# A nanobody against a bacterial PIN domain

A histidine at the end of a target helix sat in the middle of this site, ringed by side chains from the nanobody's CDR1, CDR3 and framework. The target was a PIN domain-containing protein from Gammaproteobacteria. All structures here were modeled, and every effect on binding was predicted from them rather than measured.

Target sequence: MNWFVDTSALVKLYHQEIGTNNFVNSLHQQDNLVITITDISIIECHSALMKRVRIGEMSLKNVREALTLFEQEIEKFHLVEVDVFAKEFAKHLLNKIAHQRNLATLDAMQLATAILSHQTKTIDYFVACDNRLLNFAKQYFKTFNPEIESI

Starting nanobody: QVQLQESGGGLVQAGGSLRLSCAASGSTSSIFLSGWYRQAPGKEREFVATIRNGVPTFYADSVKGRFTISRDNAKNTVYLQMNSLKPEDTAVYYCAVLARGPDNPHRLQSYWGQGTQVTVSS

Predicted structure:
Amino acid sequence: MNWFVDTSALVKLYHQEIGTNNFVNSLHQQDNLVITITDISIIECHSALMKRVRIGEMSLKNVREALTLFEQEIEKFHLVEVDVFAKEFAKHLLNKIAHQRNLATLDAMQLATAILSHQTKTIDYFVACDNRLLNFAKQYFKTFNPEIESI
Amino acid sequence: QVQLQESGGGLVQAGGSLRLSCAASGSTSSIFLSGWYRQAPGKEREFVATIRNGVPTFYADSVKGRFTISRDNAKNTVYLQMNSLKPEDTAVYYCAVLARGPDNPHRLQSYWGQGTQVTVSS
Repeated sequence: MNWFVDTSALVKLYHQEIGTNNFVNSLHQQDNLVITITDISIIECHSALMKRVRIGEMSLKNVREALTLFEQEIEKFHLVEVDVFAKEFAKHLLNKIAHQRNLATLDAMQLATAILSHQTKTIDYFVACDNRLLNFAKQYFKTFNPEIESI
Repeated sequence: QVQLQESGGGLVQAGGSLRLSCAASGSTSSIFLSGWYRQAPGKEREFVATIRNGVPTFYADSVKGRFTISRDNAKNTVYLQMNSLKPEDTAVYYCAVLARGPDNPHRLQSYWGQGTQVTVSS
């Protein structure tokens, strides 16, 4: 089982919020699970957790502890580089589909990397909590949104 | 492999307290996530609490403020302190861990204990 985990879902391991219980429960239901993230997911996770401070959901102390844990745990994830080919494919996705629906630059890079990575190592689920991203991802992958389901 | 042994279950009056223990043995340095789950008769197994390497701790809404999960790293033991127990807390309590498998450092595998019965009488 290989999950490509977008930052919108990944942060639920480090801050209890909507979807955390489903995500943790679903993790325990899997045999031989690989969690795949990208190198830009590292930066995104720092940004997303700091946002929780700005909106009053976490203290700065708790975010610093969560980020320390996240940095220690990166070695447990399968880390994929957003390379030149992923960036070129992200431009293609943006040119072809984003004029009608909003797809953020980082989401396009995540999706492009997942599609290219799938060619060499099967991705069983694309895991995210953003409905716009999931609507694009459904064309290529099974999806899992822990805010609405368990698997 | 990781092996888990729960203990500390039993019969208690409503409003009472119990402390569950989960002793881990085997490849315990590979453990990523530890938690407690429970299954009441005729119901699905539900999440109770999780702990990482001390923090963060996460709780189900139904137990938050009454239950406390903790870890003793020296003993490879996770605890669940259950206070202000209610008849609704009656269930088999399972310890579970998510740990790295033996053949790939990125492959995570679930291990479950056999469960310990908690019965809360009114």

Numbering runs sequentially along each chain, not by an antibody scheme. On one side of that histidine, target H28, CDR2 lay against target L13 through Q16 and reached E73. On the other, CDR3 paired with the target backbone at N32 and L33. Each mutant was made from the best design so far, called the parent sequence.

## CDR2 and the neighboring CDR1 contact

The first mutant carried F58→M in CDR2, where the phenylalanine had rested on target L13, Y14, H15, Q16 and T20. Computed binding was essentially unchanged, and F58 stayed. Methionine kept target Y14, H15 and Q16 but left L13 and T20. New contacts elsewhere, including a hydrogen bond from binder Y37 to target H28, may have offset the smaller footprint.

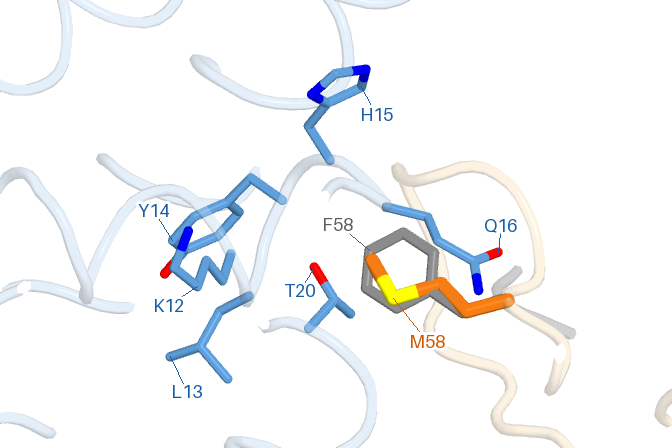
F58→M near target L13 through Q16 and T20, with the old side chain gray, the new one orange and target residues blue. Only one of the repeated predictions is pictured each time, with dashes for its possible hydrogen bonds; the text follows the consensus of the predictions, so the two can differ.

G54→N added a side chain at a CDR2 position with no stable hold on the target. The mutant was a better predicted binder and became the parent sequence. The asparagine made no lasting contact either, although binder R52 now packed against target L13. An effect on loop shape was possible, but the contacts did not establish a cause.

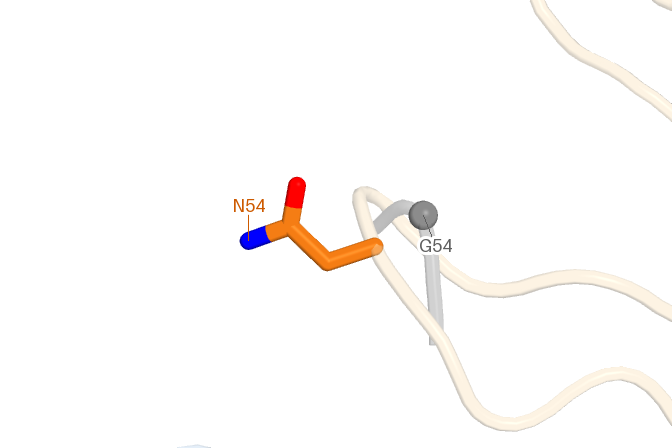
G54→N, with no target residue near enough to draw.

R52→L replaced the CDR2 arginine that formed a salt bridge with target E73, hydrogen-bonded to the backbone of target L13, and lay against L13 and L69. Computed binding went down, so R52 remained. Leucine touched target Y14 and L69 but could make neither polar interaction, and the nonpolar contact apparently did not repay that loss.

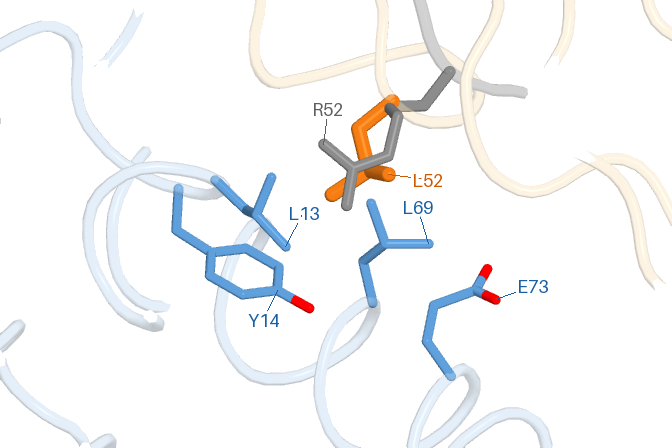
R52→L among target L13, Y14, L69 and E73.

In CDR1, F32→K put a flexible, positively charged chain in place of a ring that leaned on target E73 and K76. This mutant was predicted to bind far worse and was dropped. It could not be placed on the target with confidence, leaving no new contacts to interpret. The position probably needed nonpolar bulk, even with a target glutamate close by.

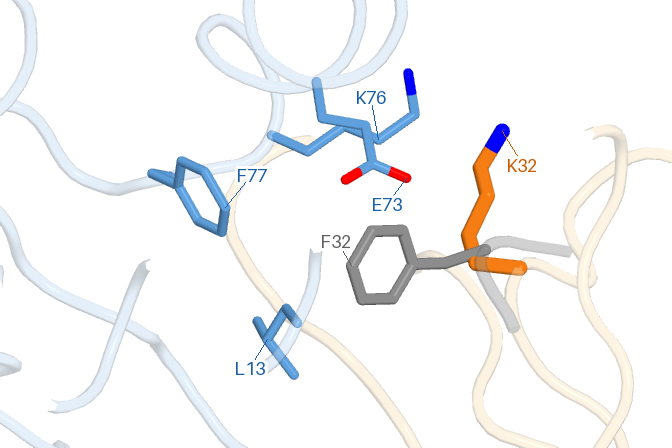
F32→K with target L13, E73, K76 and F77.

## CDR3 along the helix end and strand edge

S110→N changed a CDR3 serine that sat against target H28 and hydrogen-bonded to its backbone. The mutant was about level by the score and was not carried forward. Asparagine bonded to the backbones of target L27, H28 and Q30, and to the H28 side chain. Polar groups must give up water to form such bonds, which may explain why the richer network brought no clear gain.

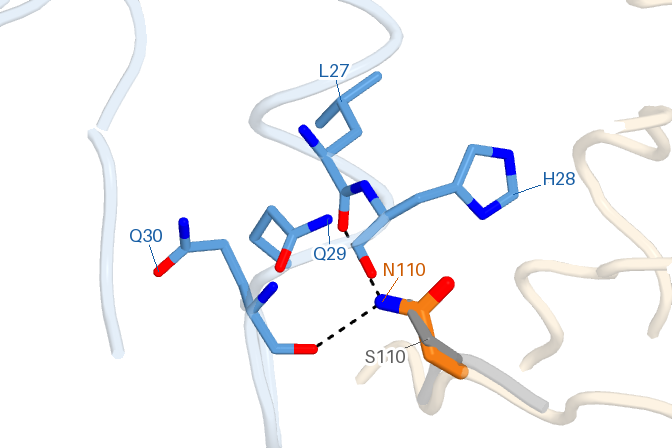
S110→N beside target L27 through Q30.

Two CDR3 swaps came together in R100→L and R107→T. Binder R100 had only grazed target E75 and K76, while R107 lay against target N32. Computed binding went up, and both swaps entered the parent sequence. L100 settled against target K76, T107 kept the contact with target N32, and binder Q109 traded a hydrogen bond to the N32 backbone for one to its side chain. Leucine plausibly suited the lysine's hydrocarbon stem better than another positive charge did, but neither swap was tested alone.

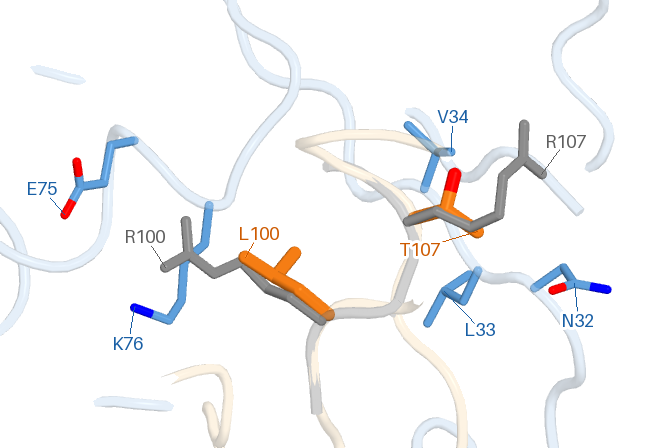
R100→L and R107→T with target N32, L33, V34, E75 and K76.

## The surfaces around target E73 and F77

L108→R altered the CDR3 residue whose backbone paired with target N32 and L33, and whose side chain lay on target L33 and I35. The result was a far poorer predicted binder, and the swap was discarded. Arginine preserved those contacts, reached target F77 and hydrogen-bonded to the backbone of target K76, while binder F32 lost touch with K76. The cost of placing a charge among nonpolar side chains, next to a lysine, likely outweighed the additions.

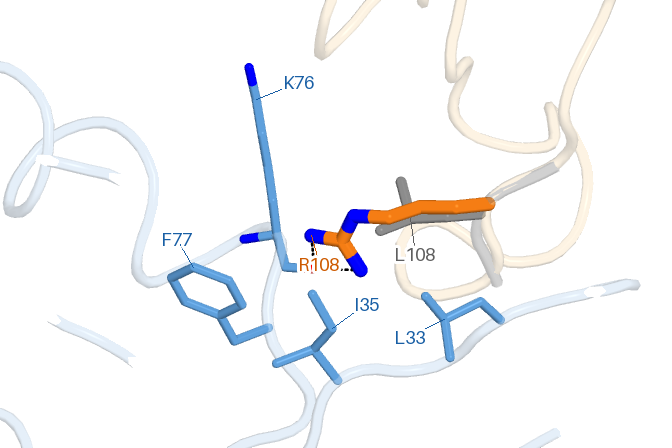
L108→R near target L33, I35, K76 and F77.

Back in CDR2, R52→W put an indole in place of the arginine that engaged target E73, L69 and the L13 backbone. Computed binding fell sharply, and the parent sequence kept its arginine. Tryptophan still bonded to that backbone and covered target L13, Y14, L69 and E73, but the salt bridge was gone. Leucine had lost it too, suggesting that charge pairing mattered more here than coverage. The rigid ring may have added strain.

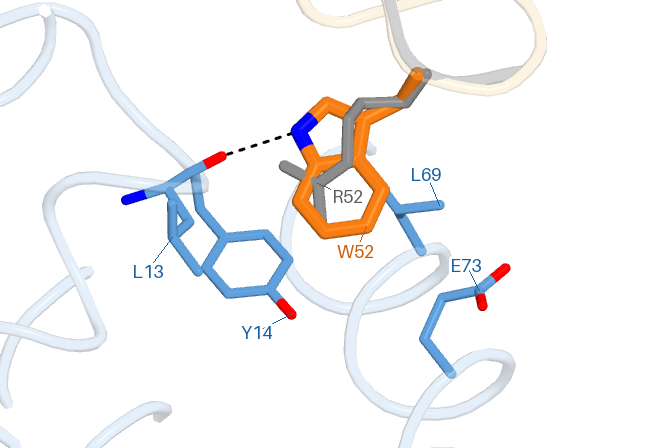
R52→W beside target L13, Y14, L69 and E73.

L108→F gave an aromatic side chain to the CDR3 position resting on target L33 and I35. This mutant was predicted to bind better and became the parent sequence. Phenylalanine held the backbone pairing and both side-chain contacts while extending to target K76 and F77. Nearby, binder F32 shifted from target K76 to L13. The new ring reached much the same surface as arginine had, presumably without the penalty of burying a charge.

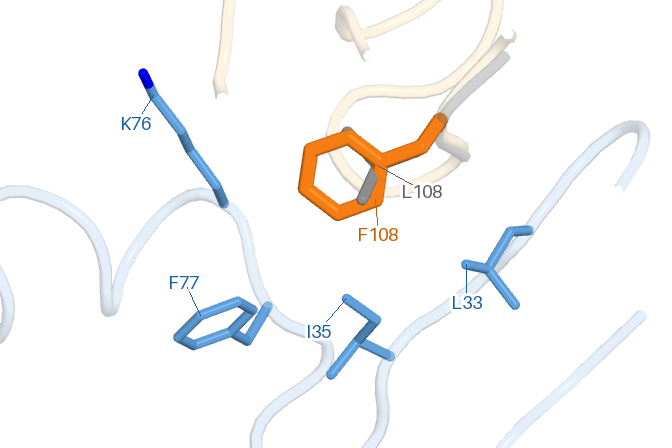
L108→F among target L33, I35, K76 and F77.

## The CDR flanks and the middle of CDR3

The next mutant combined Y59→M in CDR2 with A96→L at the base of CDR3. The tyrosine's backbone had hydrogen-bonded to target Q16, and the alanine had only brushed target H28. The pair was inferior by the score, and neither swap was kept. L96 packed against target H28, but M59 lost the hydrogen bond and merely skimmed target Q16 and N21, while binder F58 came off target Y14. A loosened CDR2 edge could have been responsible, as could crowding by the leucine.

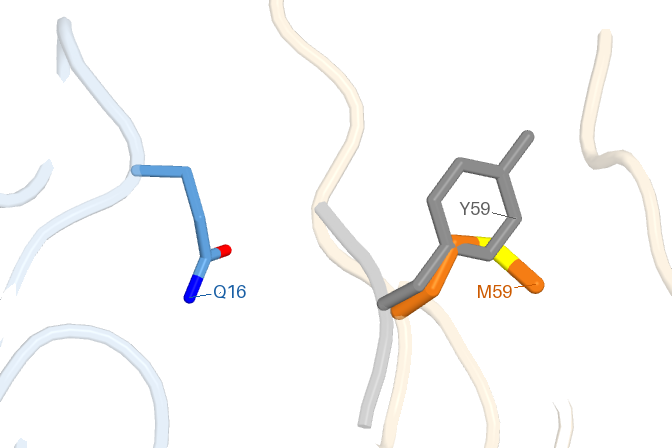
Y59→M next to target Q16.

N104→I made a CDR3 position hydrophobic where the asparagine had no consistent target partner. Computed binding hardly moved, and the parent sequence stood. Isoleucine found no partner either, as would be expected of a position outside the interface.

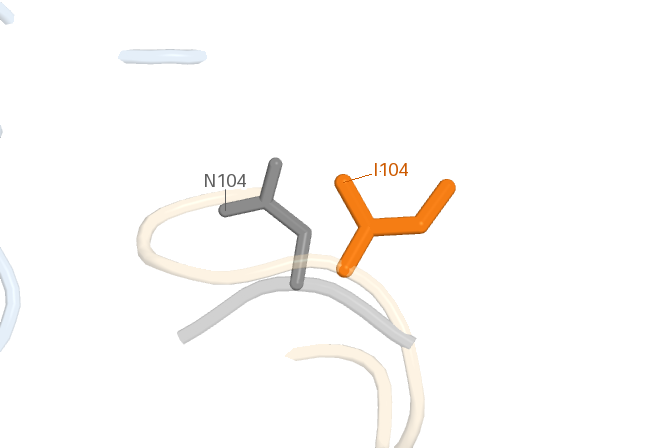
N104→I, with no target residue close enough to appear.

## The CDR3 strand pairing and the CDR2 turn

F108→I exchanged the ring spanning target L33, I35, K76 and F77 for a shorter, branched side chain. It gave a poorer predicted binder, so F108 stayed. Isoleucine touched only target L33 and I35 and lost the backbone bond to target N32. Binder F47 and T50 also left target V24. The side chain seemed too short to span the patch, and its branching close to the backbone may have disturbed the pairing.

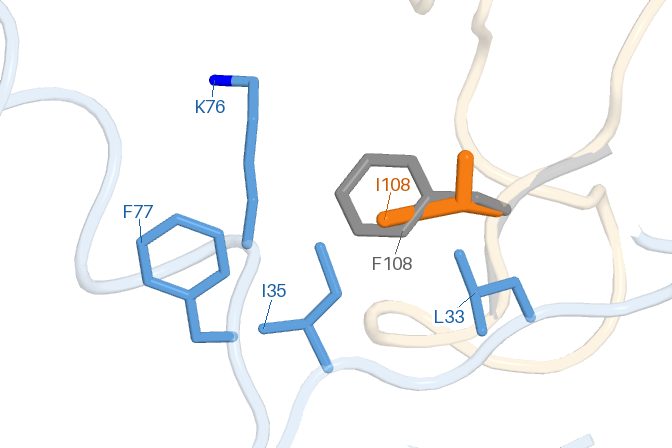
F108→I with target L33, I35, K76 and F77.

S34→M in CDR1 was paired with P56→I in CDR2. The serine had no regular target contact, and the proline lay against target Y14. This mutant was superior by the score, and both swaps were carried forward. M34 also stayed clear of the target, whereas I56 now rested on target A66. Binder N53 gained contact with target L69, and binder Y37 bonded to the backbone of target V24 as binder T50 lost that residue. Isoleucine may have reseated CDR2, or methionine may have improved the nanobody's internal packing; their shares could not be separated.

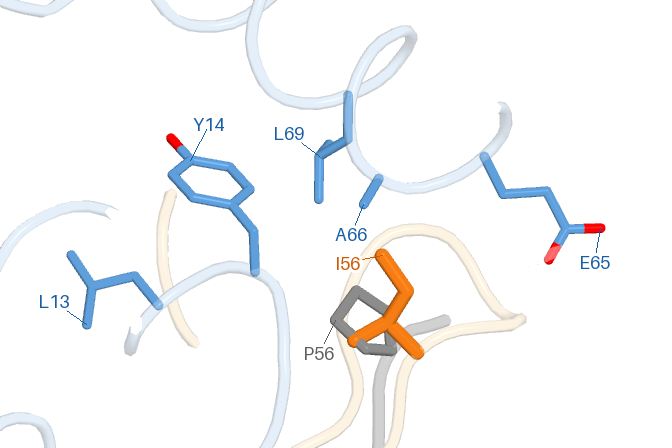
P56→I near target L13, Y14, E65, A66 and L69.

## Where CDR3 meets CDR1

L100→G removed the CDR3 side chain lying on target K76, while F108→W enlarged the ring on target L33, I35, K76 and F77. Computed binding went down, and the parent sequence was retained. Glycine made no steady contact. Tryptophan covered the same patch and bonded to the target K76 backbone, but lost the pairing with target N32. Binder F32 also came away from target L13, K76 and F77. The larger ring may have displaced F32, or glycine may have left the loop too loose.

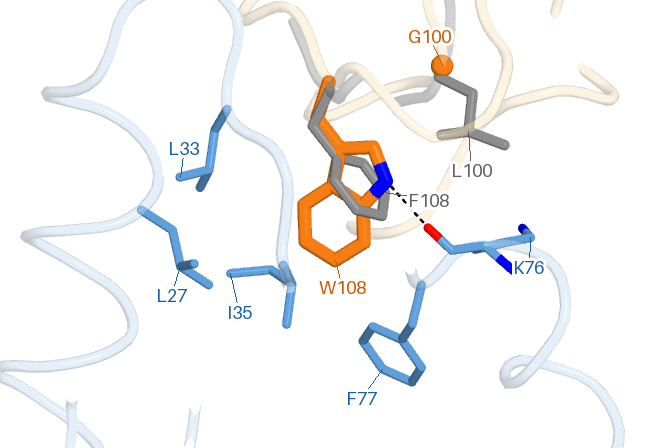
L100→G and F108→W with target L27, L33, I35, K76 and F77.

F32→Y added a hydroxyl to the CDR1 ring touching target L13, E73, K76 and F77, and L98→P replaced a CDR3 leucine on target L27. The mutant was predicted to bind far worse, and both swaps were rejected. Tyrosine kept only target E73 and F77, proline touched target L27 and H28, and binder Y37 lost its bond to the target V24 backbone. Poor tolerance of polarity at binder position 32 would fit the lysine result, but proline could equally have distorted the base of CDR3.

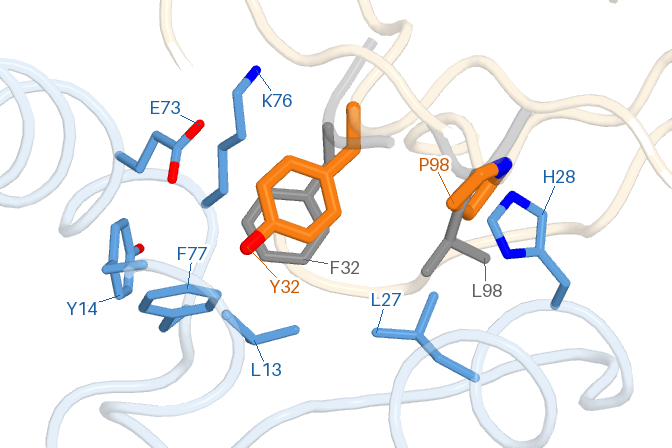
F32→Y and L98→P near target L13, L27, H28, E73, K76 and F77.

## The whole interface

The best design was the S34→M and P56→I mutant, which also carried G54→N, R100→L, R107→T and L108→F. It was a far better predicted binder than the starting nanobody, with a confidently modeled interface.

Final nanobody: QVQLQESGGGLVQAGGSLRLSCAASGSTSSIFLMGWYRQAPGKEREFVATIRNNVITFYADSVKGRFTISRDNAKNTVYLQMNSLKPEDTAVYYCAVLALGPDNPHTFQSYWGQGTQVTVSS

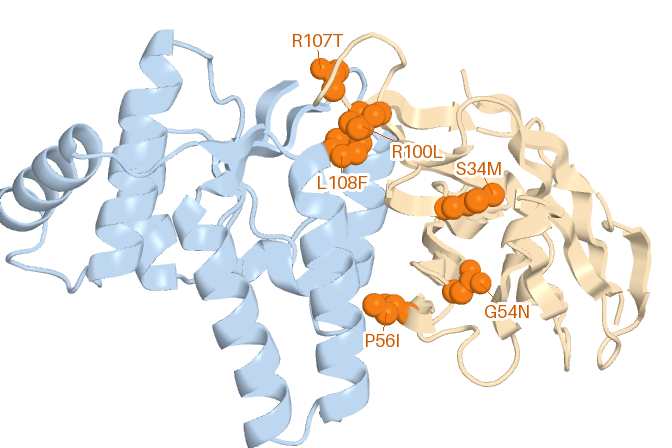
The final complex, with the target pale blue, the binder pale orange and side chains that differ from the start as orange spheres.

The predictions favored phenylalanine at binder position 108, spanning target L33, I35, K76 and F77 while its backbone paired with target N32 and L33. They also favored a nonpolar ring at binder position 32 and an arginine at 52 to bridge to target E73. Binder L100 with T107, and M34 with I56, were favored only as pairs, and N54 helped without a direct contact. Binder L33, Y37, A96 and W112 surrounded target H28, though none was tested alone.

The clearest things to avoid were positive charge at binder positions 32 and 108, a smaller aliphatic side chain at 108, and hydrophobic replacements for R52. Additional contacts did not raise computed binding when they came with a charge on the nonpolar patch or cost the salt bridge.